Q: How can a helical minibinder grip a patch of strands and loops that mixes tyrosine rings, hydroxyls and acidic side chains? The target is Orf6 protein from Bacillota, possibly one domain of it.

Target: MMPNTKIWWEKMIILSGLFYFRIGIVGGYQLATLPKLIEMKQHKAIQNHFNVKGNEYTYYQEDSENYILSLEDTEYRIKFSKNTPLKVVFTEILEPM

Starting binder: HLELAIALTRQEIRELEQKLKMFYKIQNRRYAALSEARRSGASPEKIREAEEAVEKINQVIAQTKNQLMFHKTLLAILLAQ

This is the structural model for those sequences.
């Protein structure tokens, strides 16, 4: 008789999905938290160094040490300190390419 | 917990969309610089630098789009709870 077996398999599939979904949420939250914390510190360092708000610029990583900051149509190459508190320790104004 | 998770996810989506808008402006500048370098007969080194800058902003945009799709999917899942 297969009806109870089919329901049992459906319940096992649902439970497995819920279990992996919850592991994915917890794992994703934990893994995402460290990069987000670093990003928040980088934003604070930029905002303090340039006296700007978070919505007035964007930035992205160019390579392992360098970031490109775009602020009011001006672009900068910047570096952060290796130690906390993170600070902007290098700034170079980039020419329009 | 659910309402907070939804609100945080919506905020992240808004931030990523704003980043993407600004990255498209940078991308336009990078392509314009590459086009100008090629047209003006710049050195091969300068042309390669412009090409690498285009490649980099394209990667950043792709990564941002992936993050945006992830959070939009998460939002849909949360709203279905």

A: Initially, the binder's Ile26, Ile57 and Val60 gather around target Tyr60, while its Arg29 and Arg30 pair with target Glu75. All structures and outcomes here are computed, without experimental confirmation.

Q: Should mutating the binder's glutamate 12 to alanine and alanine 53 to glutamate count as a gain of binding?

A: No, a large loss is predicted. Glu12's salt bridge to target Lys36 becomes impossible, while Ala53 has no steady contact to lose. Without a reliable model of the complex, the cause stays open.

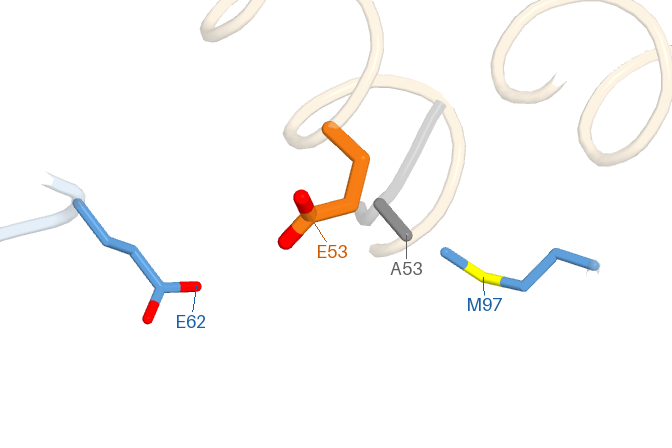
Alanine 53 to glutamate with target Glu62 and Met97, showing the old side chain gray, the new orange and target residues blue. The close-ups each come from a single predicted structure, whose polar contacts are dashed; the discussion ignores those that don't recur across predictions.

Q: Is a variant with phenylalanine 23 to threonine, arginine 30 to phenylalanine and isoleucine 77 to methionine stronger or weaker?

A: Much weaker in prediction, and its placement is uncertain. Losing Arg30's bonds to target Tyr60 and Glu75 may contribute, but two packing residues also change.

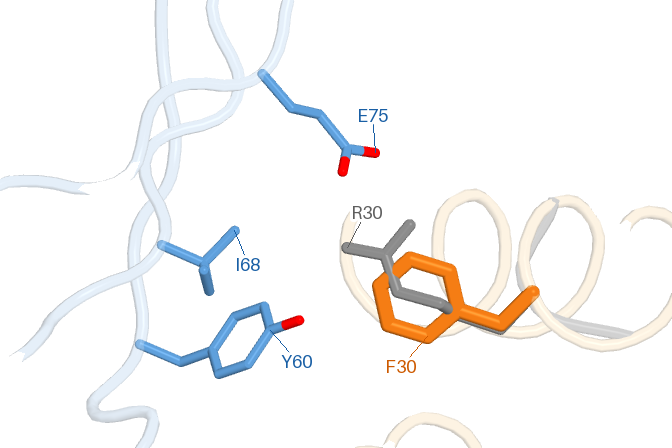
Arginine 30 to phenylalanine, overlaid on the parent pose, with target Tyr60 and Glu75.

Q: Would alanine 33 to arginine with valine 60 to proline keep, gain or lose binding?

A: It is expected to lose binding, with no dependable pose. The original residues touch target Met97 and Tyr60 respectively, and proline may distort the binder's second helix.

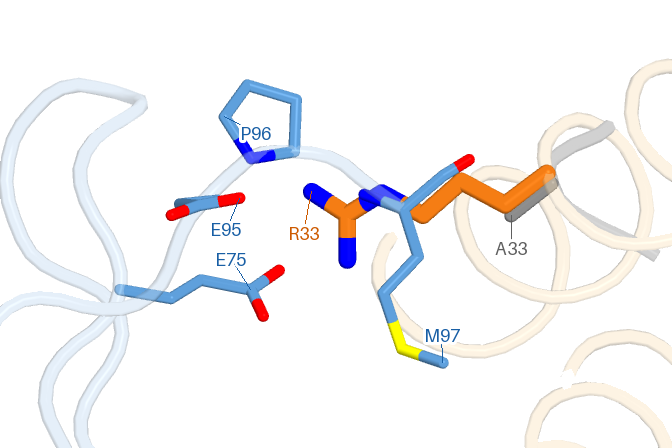
Alanine 33 to arginine, overlaid on the parent pose, with target Glu75 and Met97.

Q: Would lysine 19 to arginine with phenylalanine 23 to leucine raise or lower binding?

A: Raise it, the prediction says, making this the parent sequence. The binder shifts, and first-helix position 19 trades a salt bridge with target Glu39 for hydrogen bonds to target Thr58 and the Tyr59 backbone. Leu23 only grazes target Thr58 and Tyr60, where phenylalanine packs. Arginine's several donors may suit this strand.

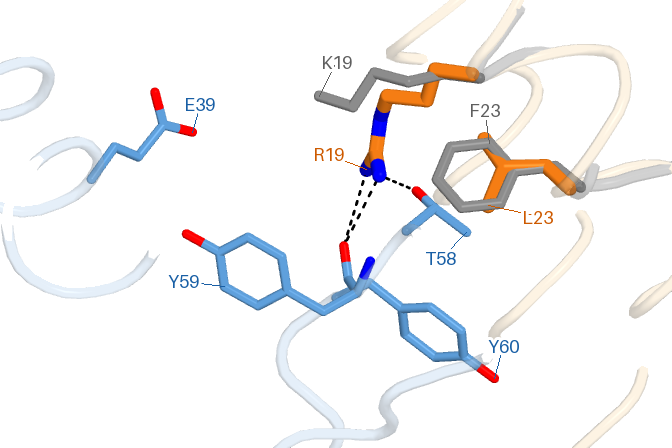
Lysine 19 to arginine and phenylalanine 23 to leucine, with target Glu39, Thr58, Tyr59 and Tyr60.

Q: Is glutamate 12 to asparagine with alanine 33 to serine a gain-of-binding variant?

A: No, predicted binding is about level, so the parent stays. The salt bridge to target Lys36 disappears, suggesting it is dispensable, and Ser33 just brushes target Met97.

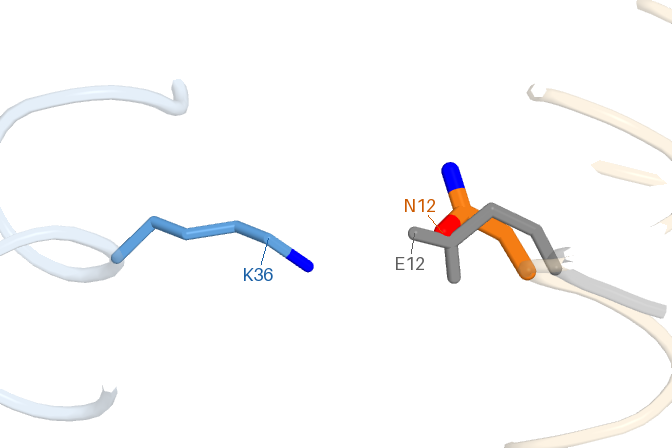
Glutamate 12 to asparagine, with target Lys36.

Q: Do glutamate 12 to tryptophan, isoleucine 26 to threonine and isoleucine 77 to valine strengthen or weaken binding?

A: They weaken predicted binding sharply, leaving no trustworthy pose. Ile26 rests against target Tyr60 and Ser70, which small, polar threonine may cover poorly, though its effect is not isolated.

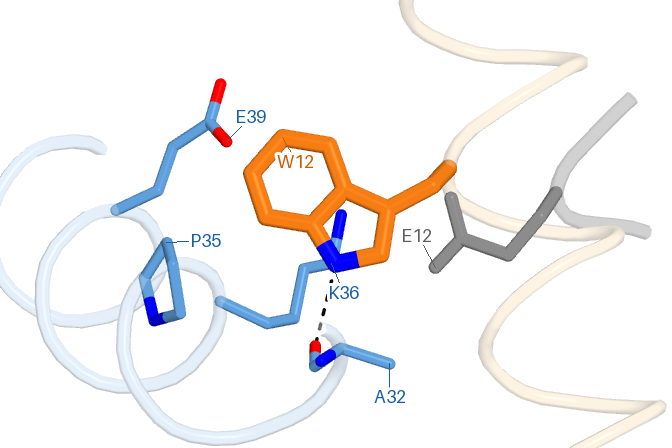
Glutamate 12 to tryptophan, with target Lys36 and Glu39.

Q: What is expected from arginine 29 to glutamine with lysine 56 to arginine?

A: A large predicted loss, with the new contacts uncertain. Neutral glutamine cannot reproduce Arg29's salt bridges to target Asp73 and Glu75, and Lys56's fit against target Tyr60 may also suffer.

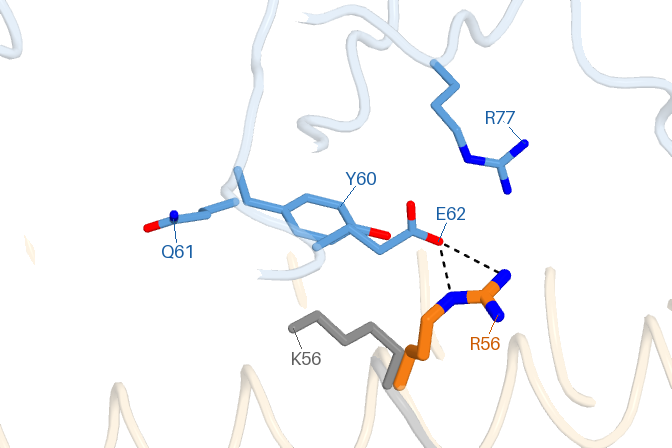
Lysine 56 to arginine, with target Tyr60, Gln61 and Glu62.

Q: Would glutamine 18 to aspartate with arginine 19 to tyrosine raise or lower binding?

A: Lower it greatly, as modelled. Position 18 loses its hydrogen bond to the target's Asn55 backbone. Tyr19 keeps the bond to target Tyr59 but merely leans on Thr58 as the binder shifts.

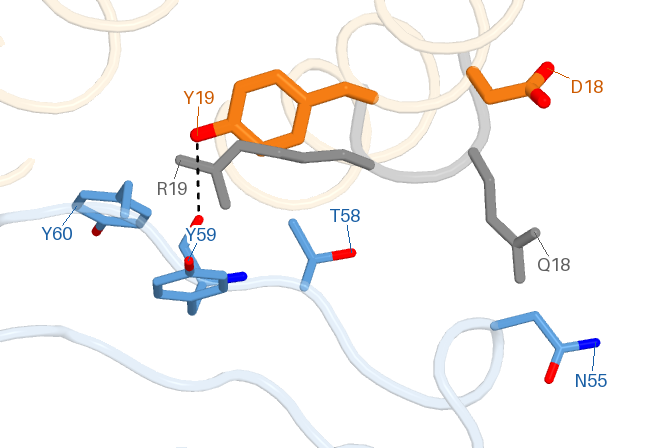
Arginine 19 to tyrosine and glutamine 18 to aspartate, with target Asn55, Thr58 and Tyr59.

Q: Does leucine 23 to tyrosine with isoleucine 57 to phenylalanine gain binding?

A: No, predicted binding falls steeply, and no reliable pose emerges. Both positions lie by target Tyr60, so two added rings may crowd it.

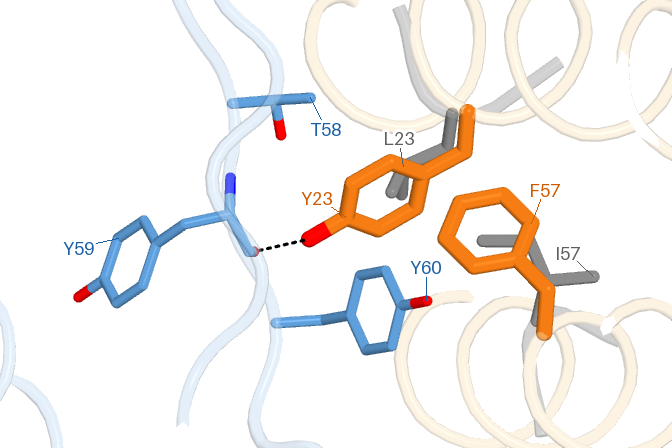
Leucine 23 to tyrosine and isoleucine 57 to phenylalanine, with target Thr58 and Tyr60.

Q: Is glutamine 18 to lysine with isoleucine 26 to methionine stronger or weaker?

A: Stronger in prediction, and it becomes the parent sequence. In a shifted pose, Met26 retains target Tyr60 and Ser70 and adds Ile68 and Glu75, plausibly through its longer, flexible chain. Position 18 now rests against target Asn55 instead of hydrogen bonding.

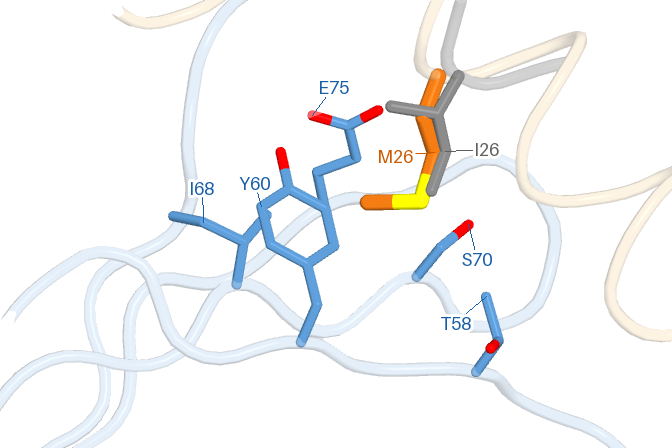
Isoleucine 26 to methionine, with target Tyr60, Ile68, Ser70 and Glu75.

Q: Would arginine 19 to tyrosine, arginine 30 to lysine and lysine 56 to glutamate keep, gain or lose binding?

A: A heavy loss is expected, with no clear placement. The parent residues engage target Thr58, Glu75 and Tyr60 respectively, so several anchors may fail together.

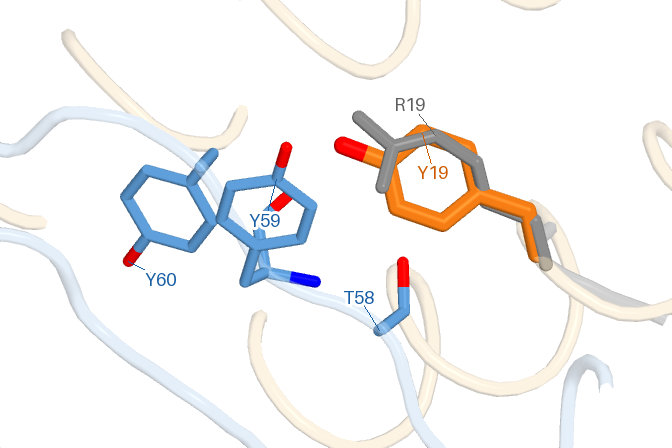
Arginine 19 to tyrosine, overlaid on the parent pose, with target Thr58 and Tyr59.

Q: Would arginine 29 to glutamate with lysine 56 to glutamate raise or lower binding?

A: Lower it severely, by prediction. The pose is unresolved, but an acid replacing Arg29 would probably repel its former partner, target Glu75.

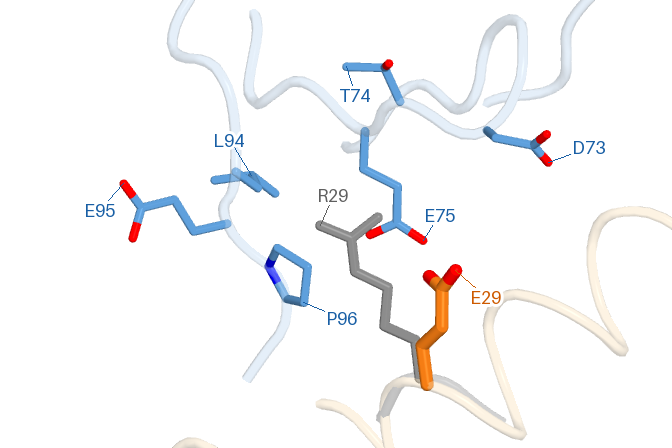
Arginine 29 to glutamate, overlaid on the parent pose, with target Asp73 and Glu75.

Q: Is methionine 22 to phenylalanine with alanine 33 to arginine a gain-of-binding variant?

A: No, the computed loss is large. The binder shifts, yet Phe22 still covers target Tyr57 and Thr58, and Arg33 adds bonds to target Glu75 and the Glu95 backbone. These contacts do not explain the loss.

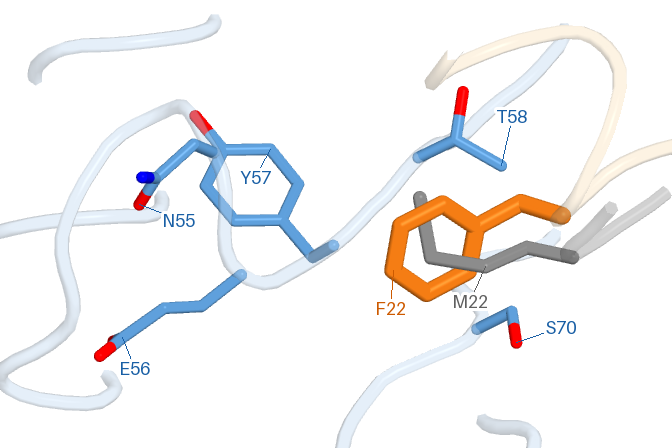
Methionine 22 to phenylalanine, with target Glu56, Tyr57 and Thr58.

Q: Do glutamate 55 to arginine, glutamine 67 to aspartate and alanine 80 to serine strengthen or weaken binding?

A: Neither, it is predicted about on par, and the parent stays. These second-helix positions make no steady target contact before or after.

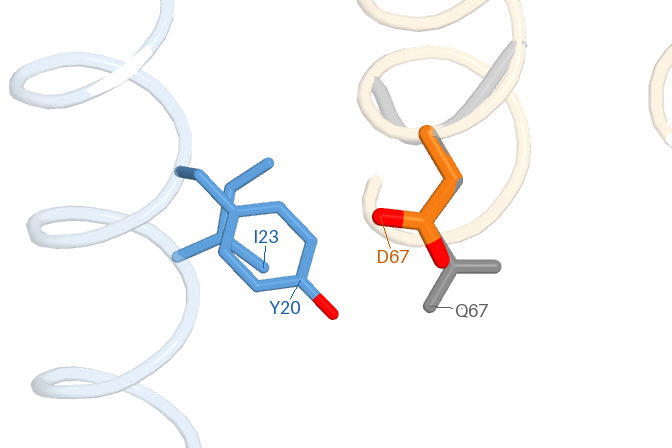
Glutamine 67 to aspartate, with the parent superimposed, alongside target Tyr20 and Ile23.

Q: What is expected from glutamate 15 to aspartate with arginine 19 to asparagine?

A: A predicted loss of binding. Position 15 skims target Asn55 either way, but Asn19 lacks arginine's hydrogen bonds to target Thr58 and Tyr59, probably for want of reach.

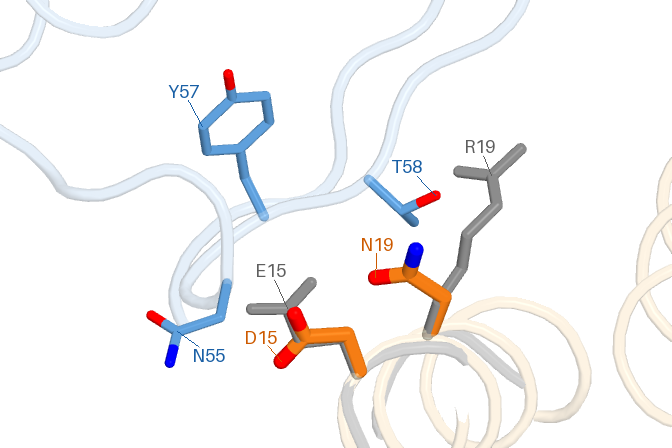
Arginine 19 to asparagine and glutamate 15 to aspartate, with the parent superimposed, alongside target Asn55 and Thr58.

Q: Would arginine 19 to lysine with methionine 26 to leucine raise or lower binding?

A: Lower it, as modelled, although both mutations are conservative. Lys19 keeps the charge without the hydrogen bonds, and Leu26 loses touch with target Tyr60 and Ile68.

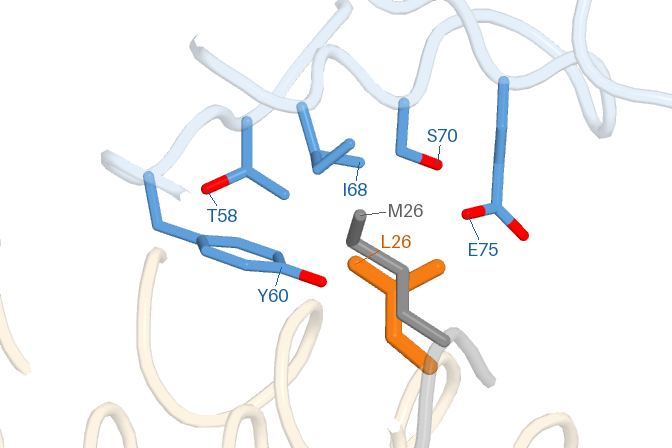
Methionine 26 to leucine, with target Tyr60, Ile68 and Ser70.

Q: Does glutamate 15 to threonine with arginine 29 to serine gain binding?

A: No, predicted binding drops. Position 15 gives up only a faint contact, whereas Ser29 scarcely reaches target Glu75, so the missing salt bridge is the likelier cause.

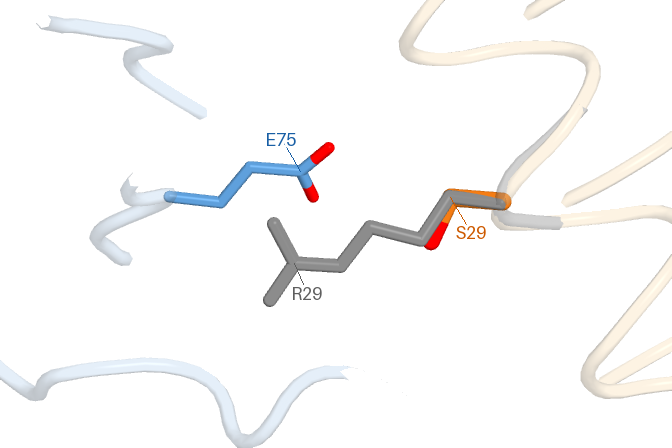
Arginine 29 to serine, with the parent superimposed, alongside target Glu75.

Q: Is a variant with glutamate 15 to lysine, alanine 33 to leucine and glutamate 36 to lysine stronger or weaker?

A: Stronger in prediction, and it becomes the parent sequence. Contacts do not explain this: none of the new residues touches the target steadily, and position 33 leaves target Met97. Added positive charge might complement the acidic site.

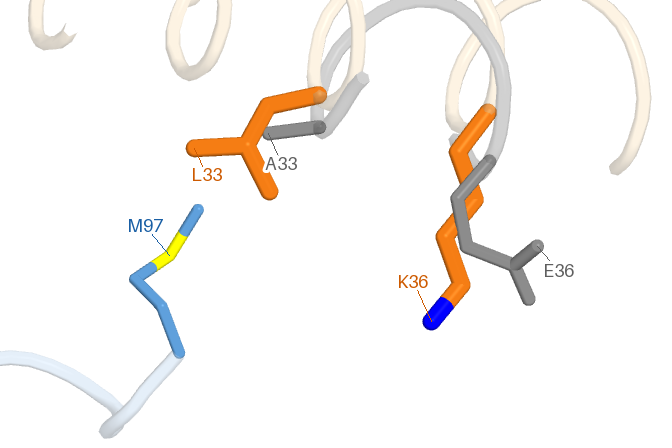
Alanine 33 to leucine and glutamate 36 to lysine, with target Met97.

Q: Would leucine 23 to phenylalanine with arginine 29 to valine keep, gain or lose binding?

A: A large loss is expected. Val29 cannot form the salt bridge to target Glu75. Phe23 spreads across target Thr58, Tyr59 and Tyr60, while binder Arg19 loses its hydrogen bonds there, perhaps displaced by the ring.

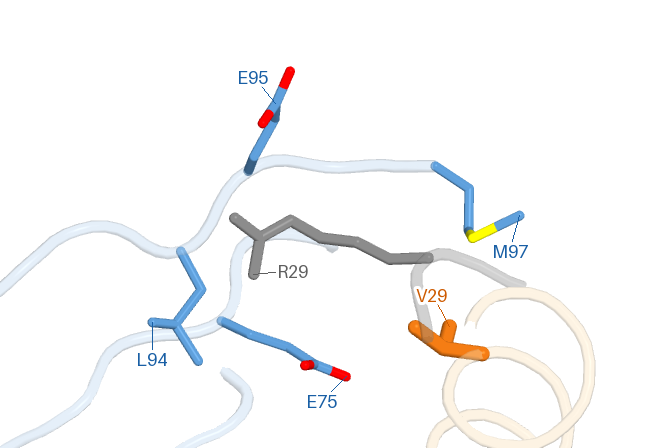
Arginine 29 to valine, with target Glu75 and Met97.

Q: Which design comes out best overall?

A: The one carrying Lys15, Lys18, Arg19, Leu23, Met26, Leu33 and Lys36. It is predicted to bind far better than the start, with a confidently modelled interface.

Its sequence: HLELAIALTRQEIRKLEKRLKMLYKMQNRRYALLSKARRSGASPEKIREAEEAVEKINQVIAQTKNQLMFHKTLLAILLAQ

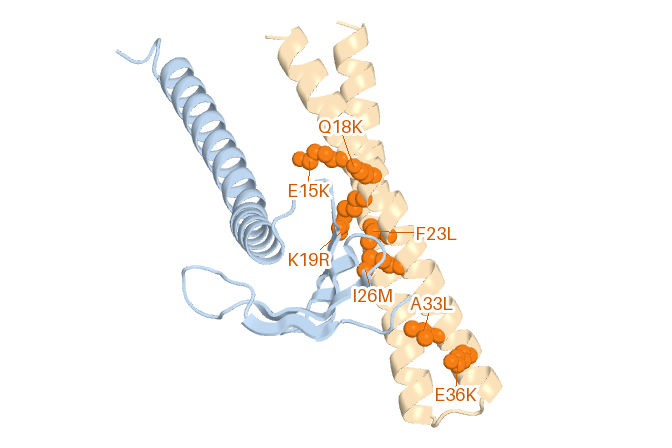
The final complex, with the target pale blue, the binder pale orange and side chains differing from the start as orange spheres.

Q: What does this target want from a binder?

A: The predictions favor long, basic side chains on the first helix: Arg19 hydrogen bonding to target Thr58 and the Tyr59 backbone, Arg29 and Arg30 pairing with target Glu75, Lys25 with target Asp73, and Lys18 meeting target Asn55. Between them, they favor nonaromatic packing from Met22, Leu23 and Met26, while the second helix's Lys56, Ile57 and Val60 surround target Tyr60.

They disfavor replacing binder Arg19 or Arg29, adding rings at 22, 23 or 57, placing acids at 18, 29 or 56, and putting proline in the second helix. Every variant combines mutations, so each single-position preference remains an inference.